# Reading a minibinder interface on a DUF3299 protein

The surface covered here, on a DUF3299 domain-containing protein from Alphaproteobacteria, consists of strands bearing nonpolar side chains and a glutamate, bordered by loops rich in proline and glycine. A 63-residue minibinder lays its second and third helices across it. The structures and binding effects described may be reasonable, but all are computed and none is measured.

Target sequence: MNIRTSLGLAAFLLLAGPAVLAQTQGPLKPSESIWKPAPTPPGGVPWQVLESAQEDPRAAKTGAVKPLYPAAVKSLAGKKVKINGYMLPLGKGANQSHFVLLAYPPDCPFHLNPGPQQFIEVKVSSAIPMNYDVRTIEGTLELAGSDGGGVFYKISDGKEM

Starting binder: EEEDEDEDEDPGGGDHFYYFARRYLRARREARHNPRARRNAYRLLRRAIRAFRRAARRARAAQ

Modelled complex:
């Protein structure tokens, strides 16, 4: 497996390469937006994998939230993962030890209502400063849907890389 | 649309984000034992995100 630079180019081609984006030059539909989830860090987990979890439609009709995790997501349970995302702080102050990691920038006009597959509730061992940039978090992934809260994903023992 | 009040009825300007973030955390604890309360937690998270969005847009524009 030696296509390491090709993976990076594919992501950057969406931002820089005209051949991939030639059909997106006019006004974009929401599904054709240039707003992409935070890029995958080297050796990390793509948001495309995490976003593949779905809300159980039967539970959703009753107002409940229950995840359906595909095999690719289940294989990550309890493992140390590395994920890029945007911090939504959950407390006051410049430094945060408990926050939500969002897949998309918080000012993205198309992602103001993220689904539970598009964020991770994170606890880091040492508080990190809040900012609006992409953050790289490493920690233990928990598939939290069975113990509730309507959260699909939690990271414990996290740290910024 | 649901009965989620997406419109900003925030009581006080800049602290609305932390008001909704705190209520989200409380609702998260309740939702662990009551699946119906999970909808309320999501409503509060969405309000927190919308309130945070204004600050994020201002920060981006200042660059």
């Amino acid at each position: 497996m030696n296509i390491r630079t090709s993976l990076g180019l594919a992501a950057f081609l969406l931002l820089a390469g005209p051949a991939v984006l030639a059909q997106t030059q006019g006004p974009l539909k929401p599904s054709e937006s240039i707003w992409k989830p935070a890029p995958t860090p080297p050796g990390g987990v793509p948001w495309q994998v995490l976003e593949s979890a779905q809300e159980d439609p039967r539970a959703a009709k009753t107002g409940a939230v229950k995840p359906l995790y595909p095999a690719a997501v289940k294989s990550l349970a309890g493992k140390k993962v590395k994920i890029n995302g945007y911090m939504l702080p959950l407390g006051k102050g410049a430094n945060q030890s408990h926050f939500v990691l969002l897949a998309y920038p918080p000012d993205c006009p198309f992602h103001l209502n993220p689904g539970p597959q598009q964020f991770i509730e994170v606890k880091v061992s040492s508080a990190i400063p809040m900012n609006y940039d992409v953050r790289t978090i490493e920690g233990t992934l928990e598939l939290a849907g069975s113990d509730g809260g309507g959260v699909f994903y939690k990271i414990s023992d996290g740290k910024e890389m | 649309e649901e009965e989620d009040e997406d419109e900003d009825e925030d009581p006080g300007g800049g602290d609305h984000f932390y008001y909704f973030a705190r209520r989200y955390l409380r609702a998260r604890r309740e939702a662990r034992h009551n699946p119906r309360a999970r909808r309320n937690a999501y409503r509060l998270l969405r309000r927190a995100i919308r309130a945070f969005r204004r600050a994020a847009r201002r920060a981006r524009a200042a660059q």

Each step modifies the best design so far and is compared with it. Residues mentioned with numbers up to 60 are the binder's; those with higher numbers are the target's.

## 1. p.His33Tyr/p.Ala56His

Loop residue His33 has no lasting target contact, while Ala56 in helix 3 touches the target's Pro106 and Tyr132. The pair is predicted to strengthen binding and is carried forward. Tyr33 also makes no lasting contact, and His56 keeps only Tyr132, so the contacts don't explain the gain.

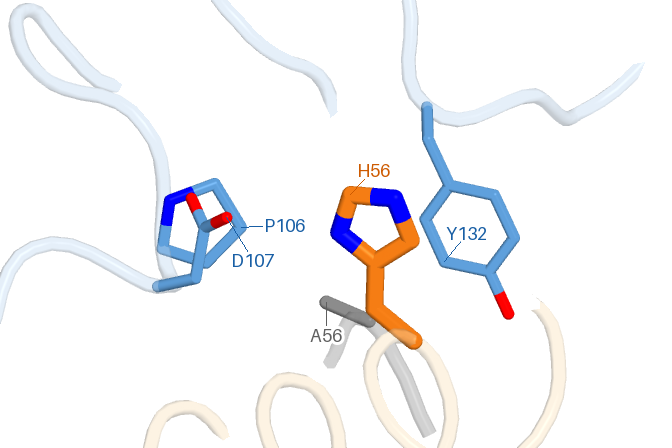
Position 56 in p.Ala56His, with the old side chain gray, the new one orange, and target residues Pro106, Asp107 and Tyr132 blue. In every panel, a dashed line is a polar contact in that particular model; some don't hold up in repeat predictions, and the text doesn't count them.

## 2. p.Ala21Val/p.Arg28Phe

In helix 2, Ala21 rests against the target's Leu90. Arg28 forms a salt bridge with Glu121, hydrogen-bonds to the Gly148 backbone, touches Val151 and lies near the like-charged Lys154. These substitutions are predicted to destabilize the complex severely and are dropped. No reliable placement emerges. Phenylalanine cannot pair with glutamate, though valine might also crowd Leu90.

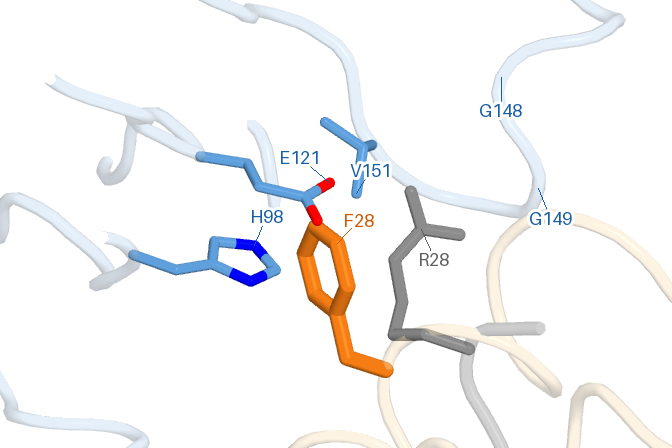
p.Arg28Phe overlaid on the earlier pose, with target Glu121, Gly148 and Val151.

## 3. p.Phe17Val

Phe17 in helix 2 leans on the target's Pro89. Valine is predicted to stabilize the complex, giving a new best design so far. It only grazes Leu88 and Pro89, but the binder's Ala48 now reaches Leu88. Removing the ring may let the helices settle closer.

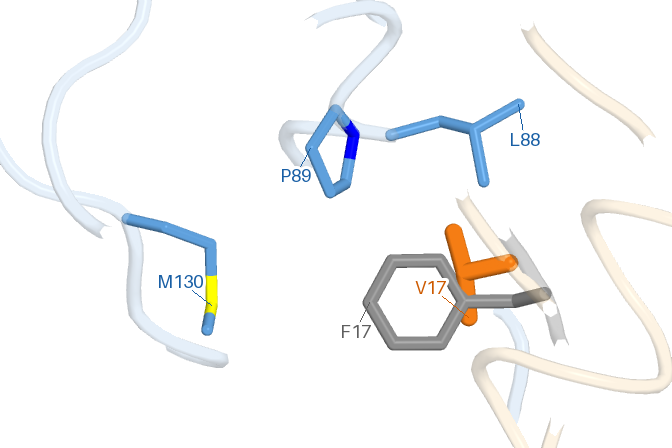
p.Phe17Val beside target Leu88, Pro89 and Met130.

## 4. p.Val17Ala/p.Tyr18Gln

Val17 brushes the target's Leu88 and Pro89, and neighboring Tyr18 covers Gly91 and Lys92. Together the changes are predicted to weaken binding and are discarded. Ala17 loses touch, Ala48 leaves Leu88, and Gln18 hydrogen-bonds to the Gly91 backbone. That bond probably cannot repay the lost nonpolar contact.

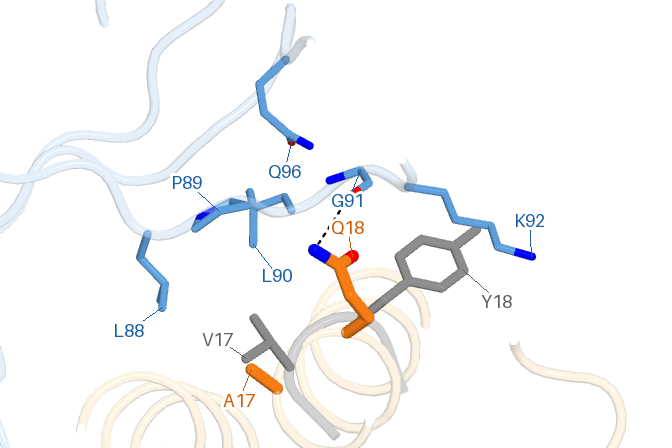
p.Val17Ala/p.Tyr18Gln along target Leu88 through Lys92.

## 5. p.Tyr24Phe

Tyr24 in helix 2 touches the target's Leu90 and hydrogen-bonds to Glu121. Removing just its hydroxyl is predicted to weaken binding sharply, so tyrosine stays. Phe24 contacts Phe119 instead, and Arg28 loses its salt bridge. The hydroxyl likely helps organize the polar network around Glu121.

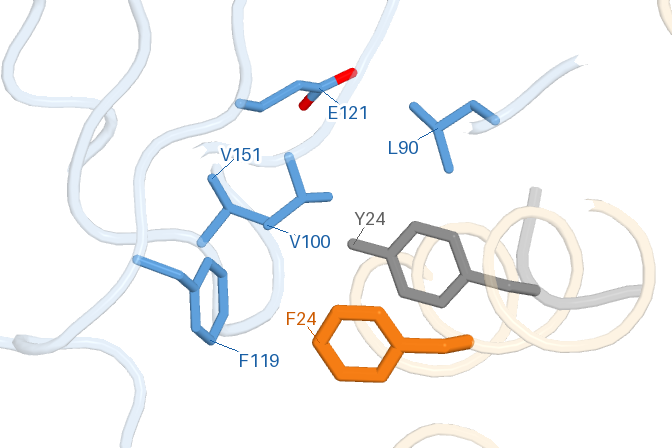
p.Tyr24Phe among target Leu90, Phe119 and Glu121.

## 6. p.Gly14Met/p.Phe52Leu

Gly14 in helix 2 makes no persistent contact. Phe52 in helix 3 spans the target's Leu88, Pro89, Pro106, Met130 and Tyr132. This combination is predicted to stabilize the complex and becomes the best design so far. Leu52 retains Leu88, Pro106 and Tyr132, while Met14 takes over Met130 and Tyr18 gains Pro89. Sharing the patch may improve the fit, although neither substitution is tested alone.

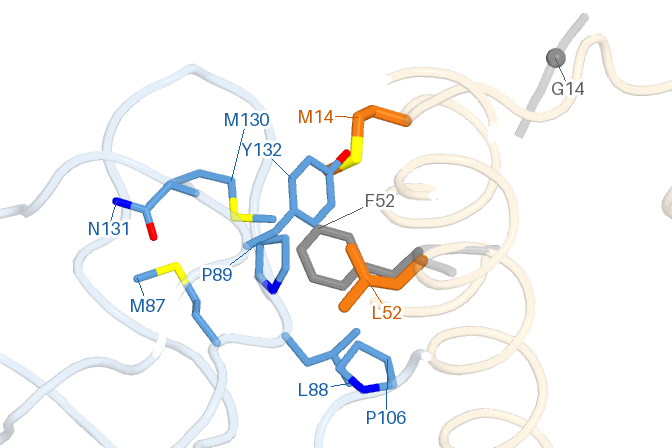
p.Gly14Met/p.Phe52Leu around target Leu88, Pro106, Met130 and Tyr132.

## 7. p.Tyr18Val/p.Arg28Leu

Tyr18 now covers the target's Pro89, Gly91 and Lys92, and Arg28 pairs with Glu121. The variant is predicted to destabilize the complex greatly and is set aside. Val18 keeps only Gly91, and Leu28 only Val151. Lost charge pairing and reduced loop coverage could both contribute.

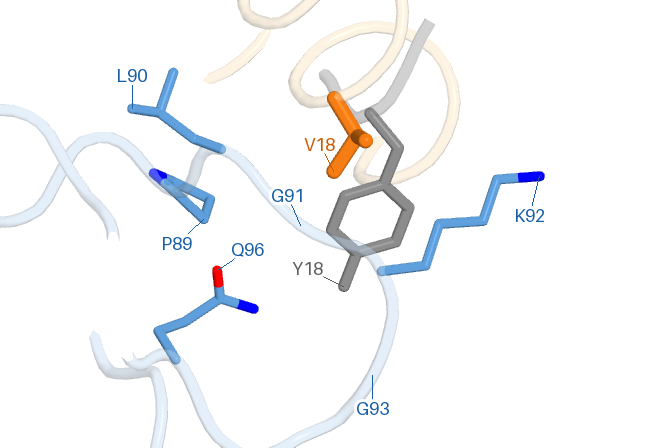
p.Tyr18Val next to target Pro89, Gly91 and Lys92.

## 8. p.Tyr42Phe

Tyr42 in helix 3 touches the target's Gly150 and hydrogen-bonds to its backbone. Predicted binding is essentially unchanged, and tyrosine is retained. Phe42 lies against Pro116 and Phe119, which may compensate for the missing bond. Unlike the hydroxyl of Tyr24, this one looks dispensable.

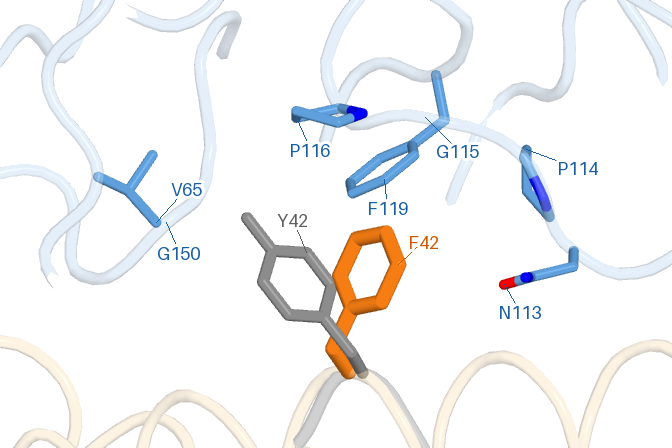
p.Tyr42Phe with target Pro116, Phe119 and Gly150.

## 9. p.Arg28Ser/p.Ala31Glu

Arg28 reaches the target's Glu121, while Ala31, a turn along helix 2, sits against Gly149. The changes are predicted to weaken binding drastically and are not kept. The binder shifts pose, with Ser28 making a backbone-to-backbone hydrogen bond to Gly150 and Glu31 finding no steady partner. Serine cannot replace the salt bridge, and glutamate may suit the glycine loop poorly.

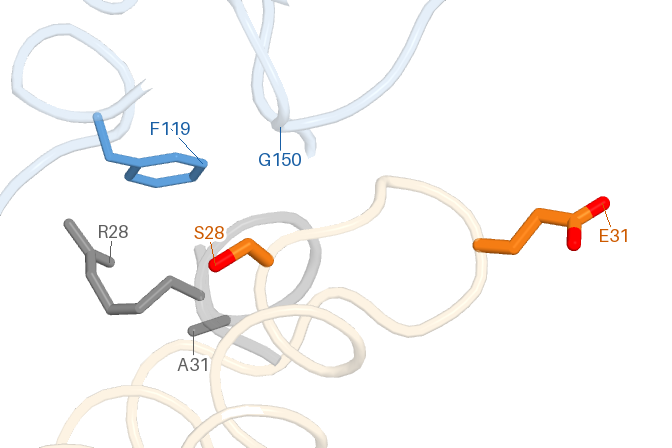
p.Arg28Ser/p.Ala31Glu near target Phe119 and Gly150, with the old binder overlaid on the new pose.

## 10. p.Tyr24Phe/p.Arg38Tyr

Tyr24 bonds to the target's Glu121. Arg38 in helix 3 hydrogen-bonds to the Gly63 backbone and lies along Val65, Gly149 and Gly150. The pair is predicted to destabilize the complex heavily and is rejected. The binder's position becomes uncertain. Since p.Tyr24Phe is already costly alone, this says little about Tyr38.

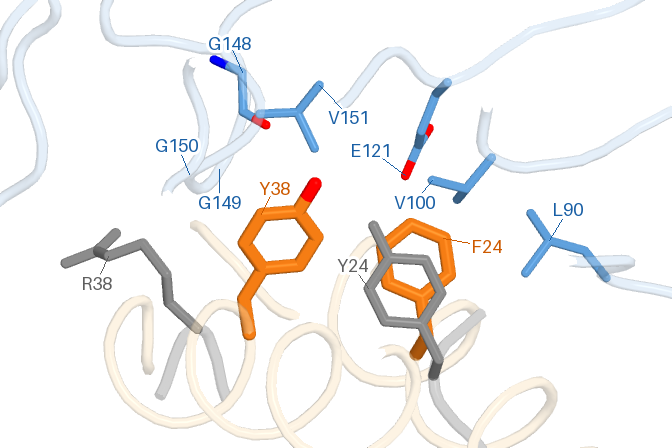
p.Tyr24Phe/p.Arg38Tyr overlaid on the earlier pose, with target Leu90, Glu121, Gly149 and Gly150.

## 11. p.Arg38Leu

Arg38 links the target's Gly63 and Val65 to the Gly149–Gly150 loop. Leucine is predicted to weaken binding severely, so arginine remains. There is no dependable pose to inspect, but leucine presumably lacks the reach and hydrogen-bond donors to bridge these loops.

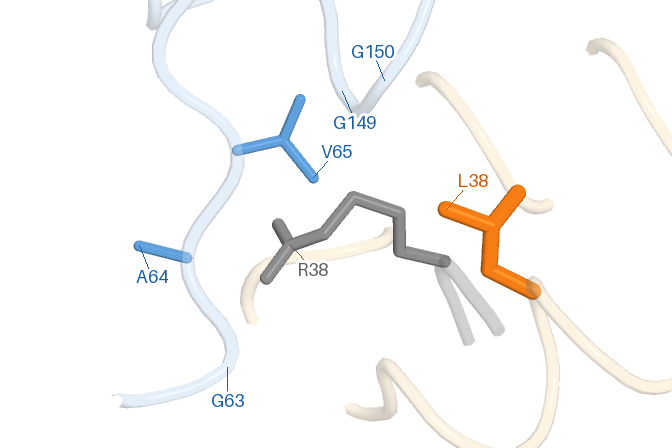
p.Arg38Leu overlaid on the earlier pose, with target Gly63, Val65, Gly149 and Gly150.

## 12. p.Arg46His

Arg46 in helix 3 touches and hydrogen-bonds to the target's Asn113. Histidine leaves the predicted stability about level and is not adopted. It still touches Asn113 and adds Pro114, bonding to that residue's backbone. One polar contact apparently substitutes for another.

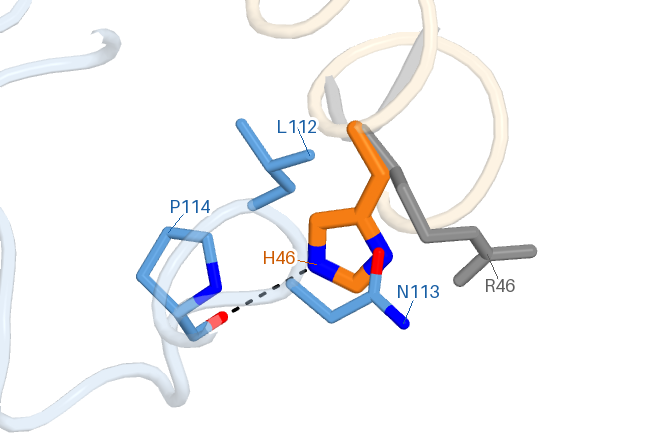
p.Arg46His beside target Leu112, Asn113 and Pro114.

## 13. p.Arg32His/p.Arg60Leu

Loop residue Arg32 touches the target's Asp147, and Arg60, late in helix 3, forms a salt bridge with Asp107. Little change in binding is predicted, and both arginines stay. His32 preserves the Asp147 contact, whereas Leu60 has no stable partner. The lost bridge may be worth little because it is peripheral.

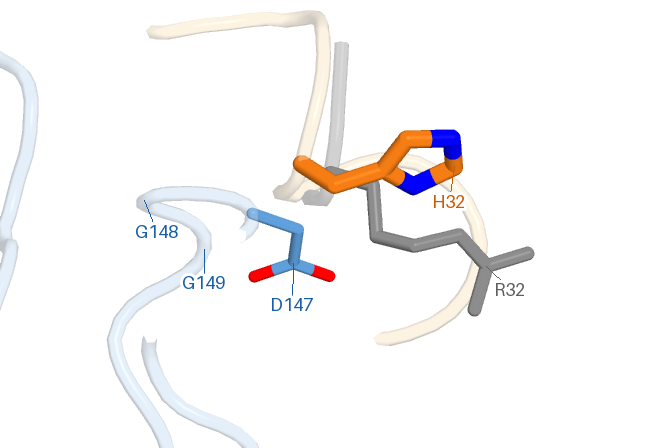
p.Arg32His near target Asp147, Gly148 and Gly149.

## 14. p.Tyr18Gly/p.His56Tyr

Tyr18 lies over the target's Pro89, Gly91 and Lys92. His56 touches Tyr132 and, in the current design, hydrogen-bonds to Asp107. These substitutions are predicted to destabilize the complex and are left behind. Gly18 loses the loop contacts, while Tyr56 touches Pro106, Asp107 and Tyr132 without the hydrogen bond. Either loss could matter, and glycine may also loosen the helix.

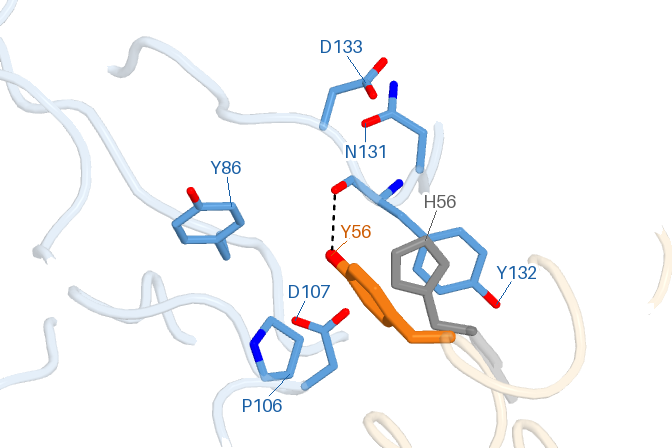
p.His56Tyr among target Pro106, Asp107 and Tyr132.

## 15. p.Ala48Lys

Ala48 in helix 3 sits against the target's Leu88. Lysine is predicted to weaken binding greatly and is discarded. No trustworthy arrangement results, probably because a long, charged side chain cannot fit this close nonpolar contact.

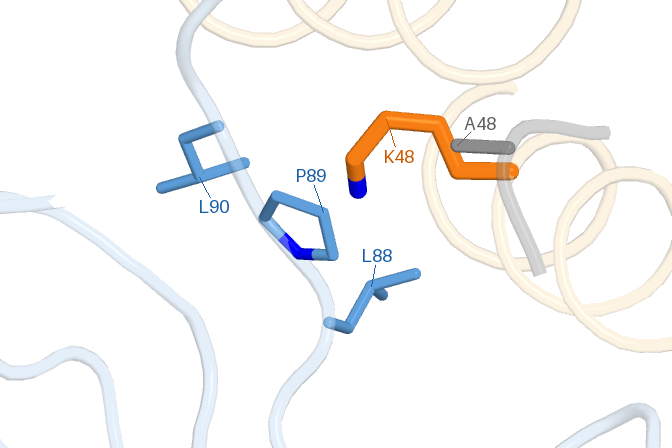
p.Ala48Lys overlaid on the earlier pose, with target Leu88, Pro89 and Leu90.

## 16. p.Met14Phe/p.Arg38Leu

Met14 contacts the target's Met130, and Arg38 spans Gly63, Val65, Gly149 and Gly150. The pair is predicted to destabilize the complex markedly and goes no further. Its placement is unreliable, as with p.Arg38Leu alone, so the effect of Phe14 remains unknown.

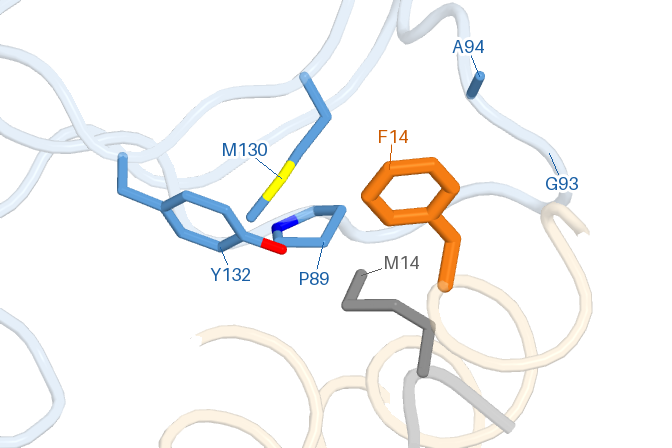
p.Met14Phe overlaid on the earlier pose, with target Pro89, Met130 and Tyr132.

## 17. p.Arg28Ala/p.Leu52Met

Arg28 pairs with the target's Glu121, while Leu52 meets Leu88, Pro106 and Tyr132. The combination is predicted to weaken binding by a wide margin and is dropped. Met52 keeps leucine's partners and adds Pro89, but Ala28 merely skims Gly149. The missing salt bridge is the likelier cause.

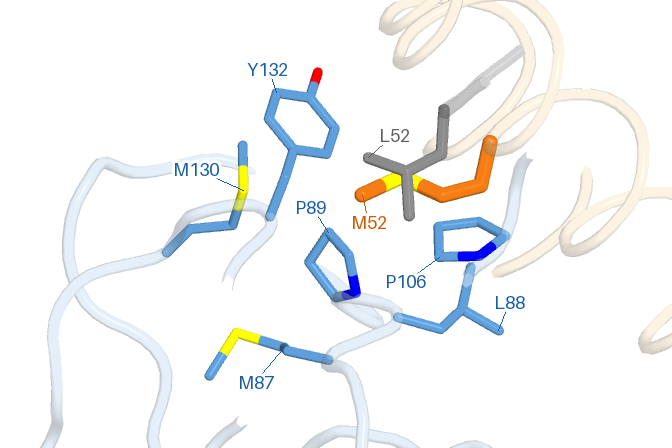
p.Leu52Met among target Leu88, Pro89, Pro106 and Tyr132.

## The resulting design and what the target asks for

The overall best comes from step 6 and carries p.Gly14Met/p.Phe17Val/p.His33Tyr/p.Phe52Leu/p.Ala56His. It is predicted to bind far more strongly than the starting design, with a confidently modelled interface.

Final binder: EEEDEDEDEDPGGMDHVYYFARRYLRARREARYNPRARRNAYRLLRRAIRALRRAHRRARAAQ

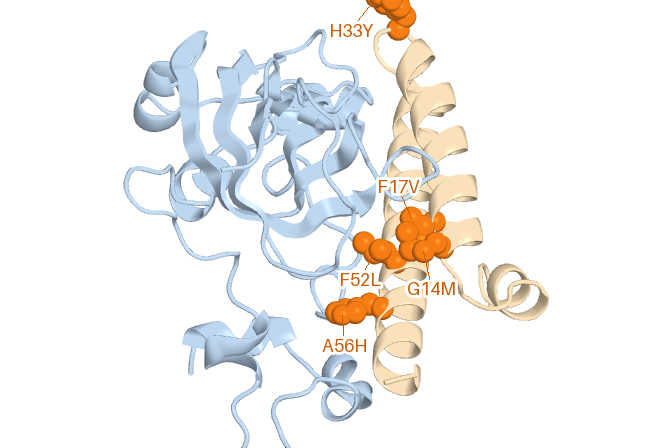
The final complex, with the target pale blue, the binder pale orange, and side chains that differ from the start as orange spheres.

The predictions favor polar anchors at binder positions 24, 28 and 38: tyrosine and arginine facing the target's Glu121, and another arginine bridging Gly63 and the Gly149–Gly150 loop. Single substitutions support Tyr24 and Arg38. Arg28 is only changed alongside other residues, but every such variant fares much worse.

Around the target's Leu88, Pro89 and Met130, they favor small to medium nonpolar side chains: Val17, Ala48, and Met14 together with Leu52. Tyr18 over the neighboring loop and His56 beside Asp107 and Tyr132 also appear worth keeping, though the evidence comes from paired changes. Positions 32, 42, 46 and 60 tolerate the replacements tried.

The changes to avoid, by these predictions, are removing the Tyr24 hydroxyl, replacing Arg28 or Arg38 with uncharged residues, and pushing a long, charged side chain against Leu88.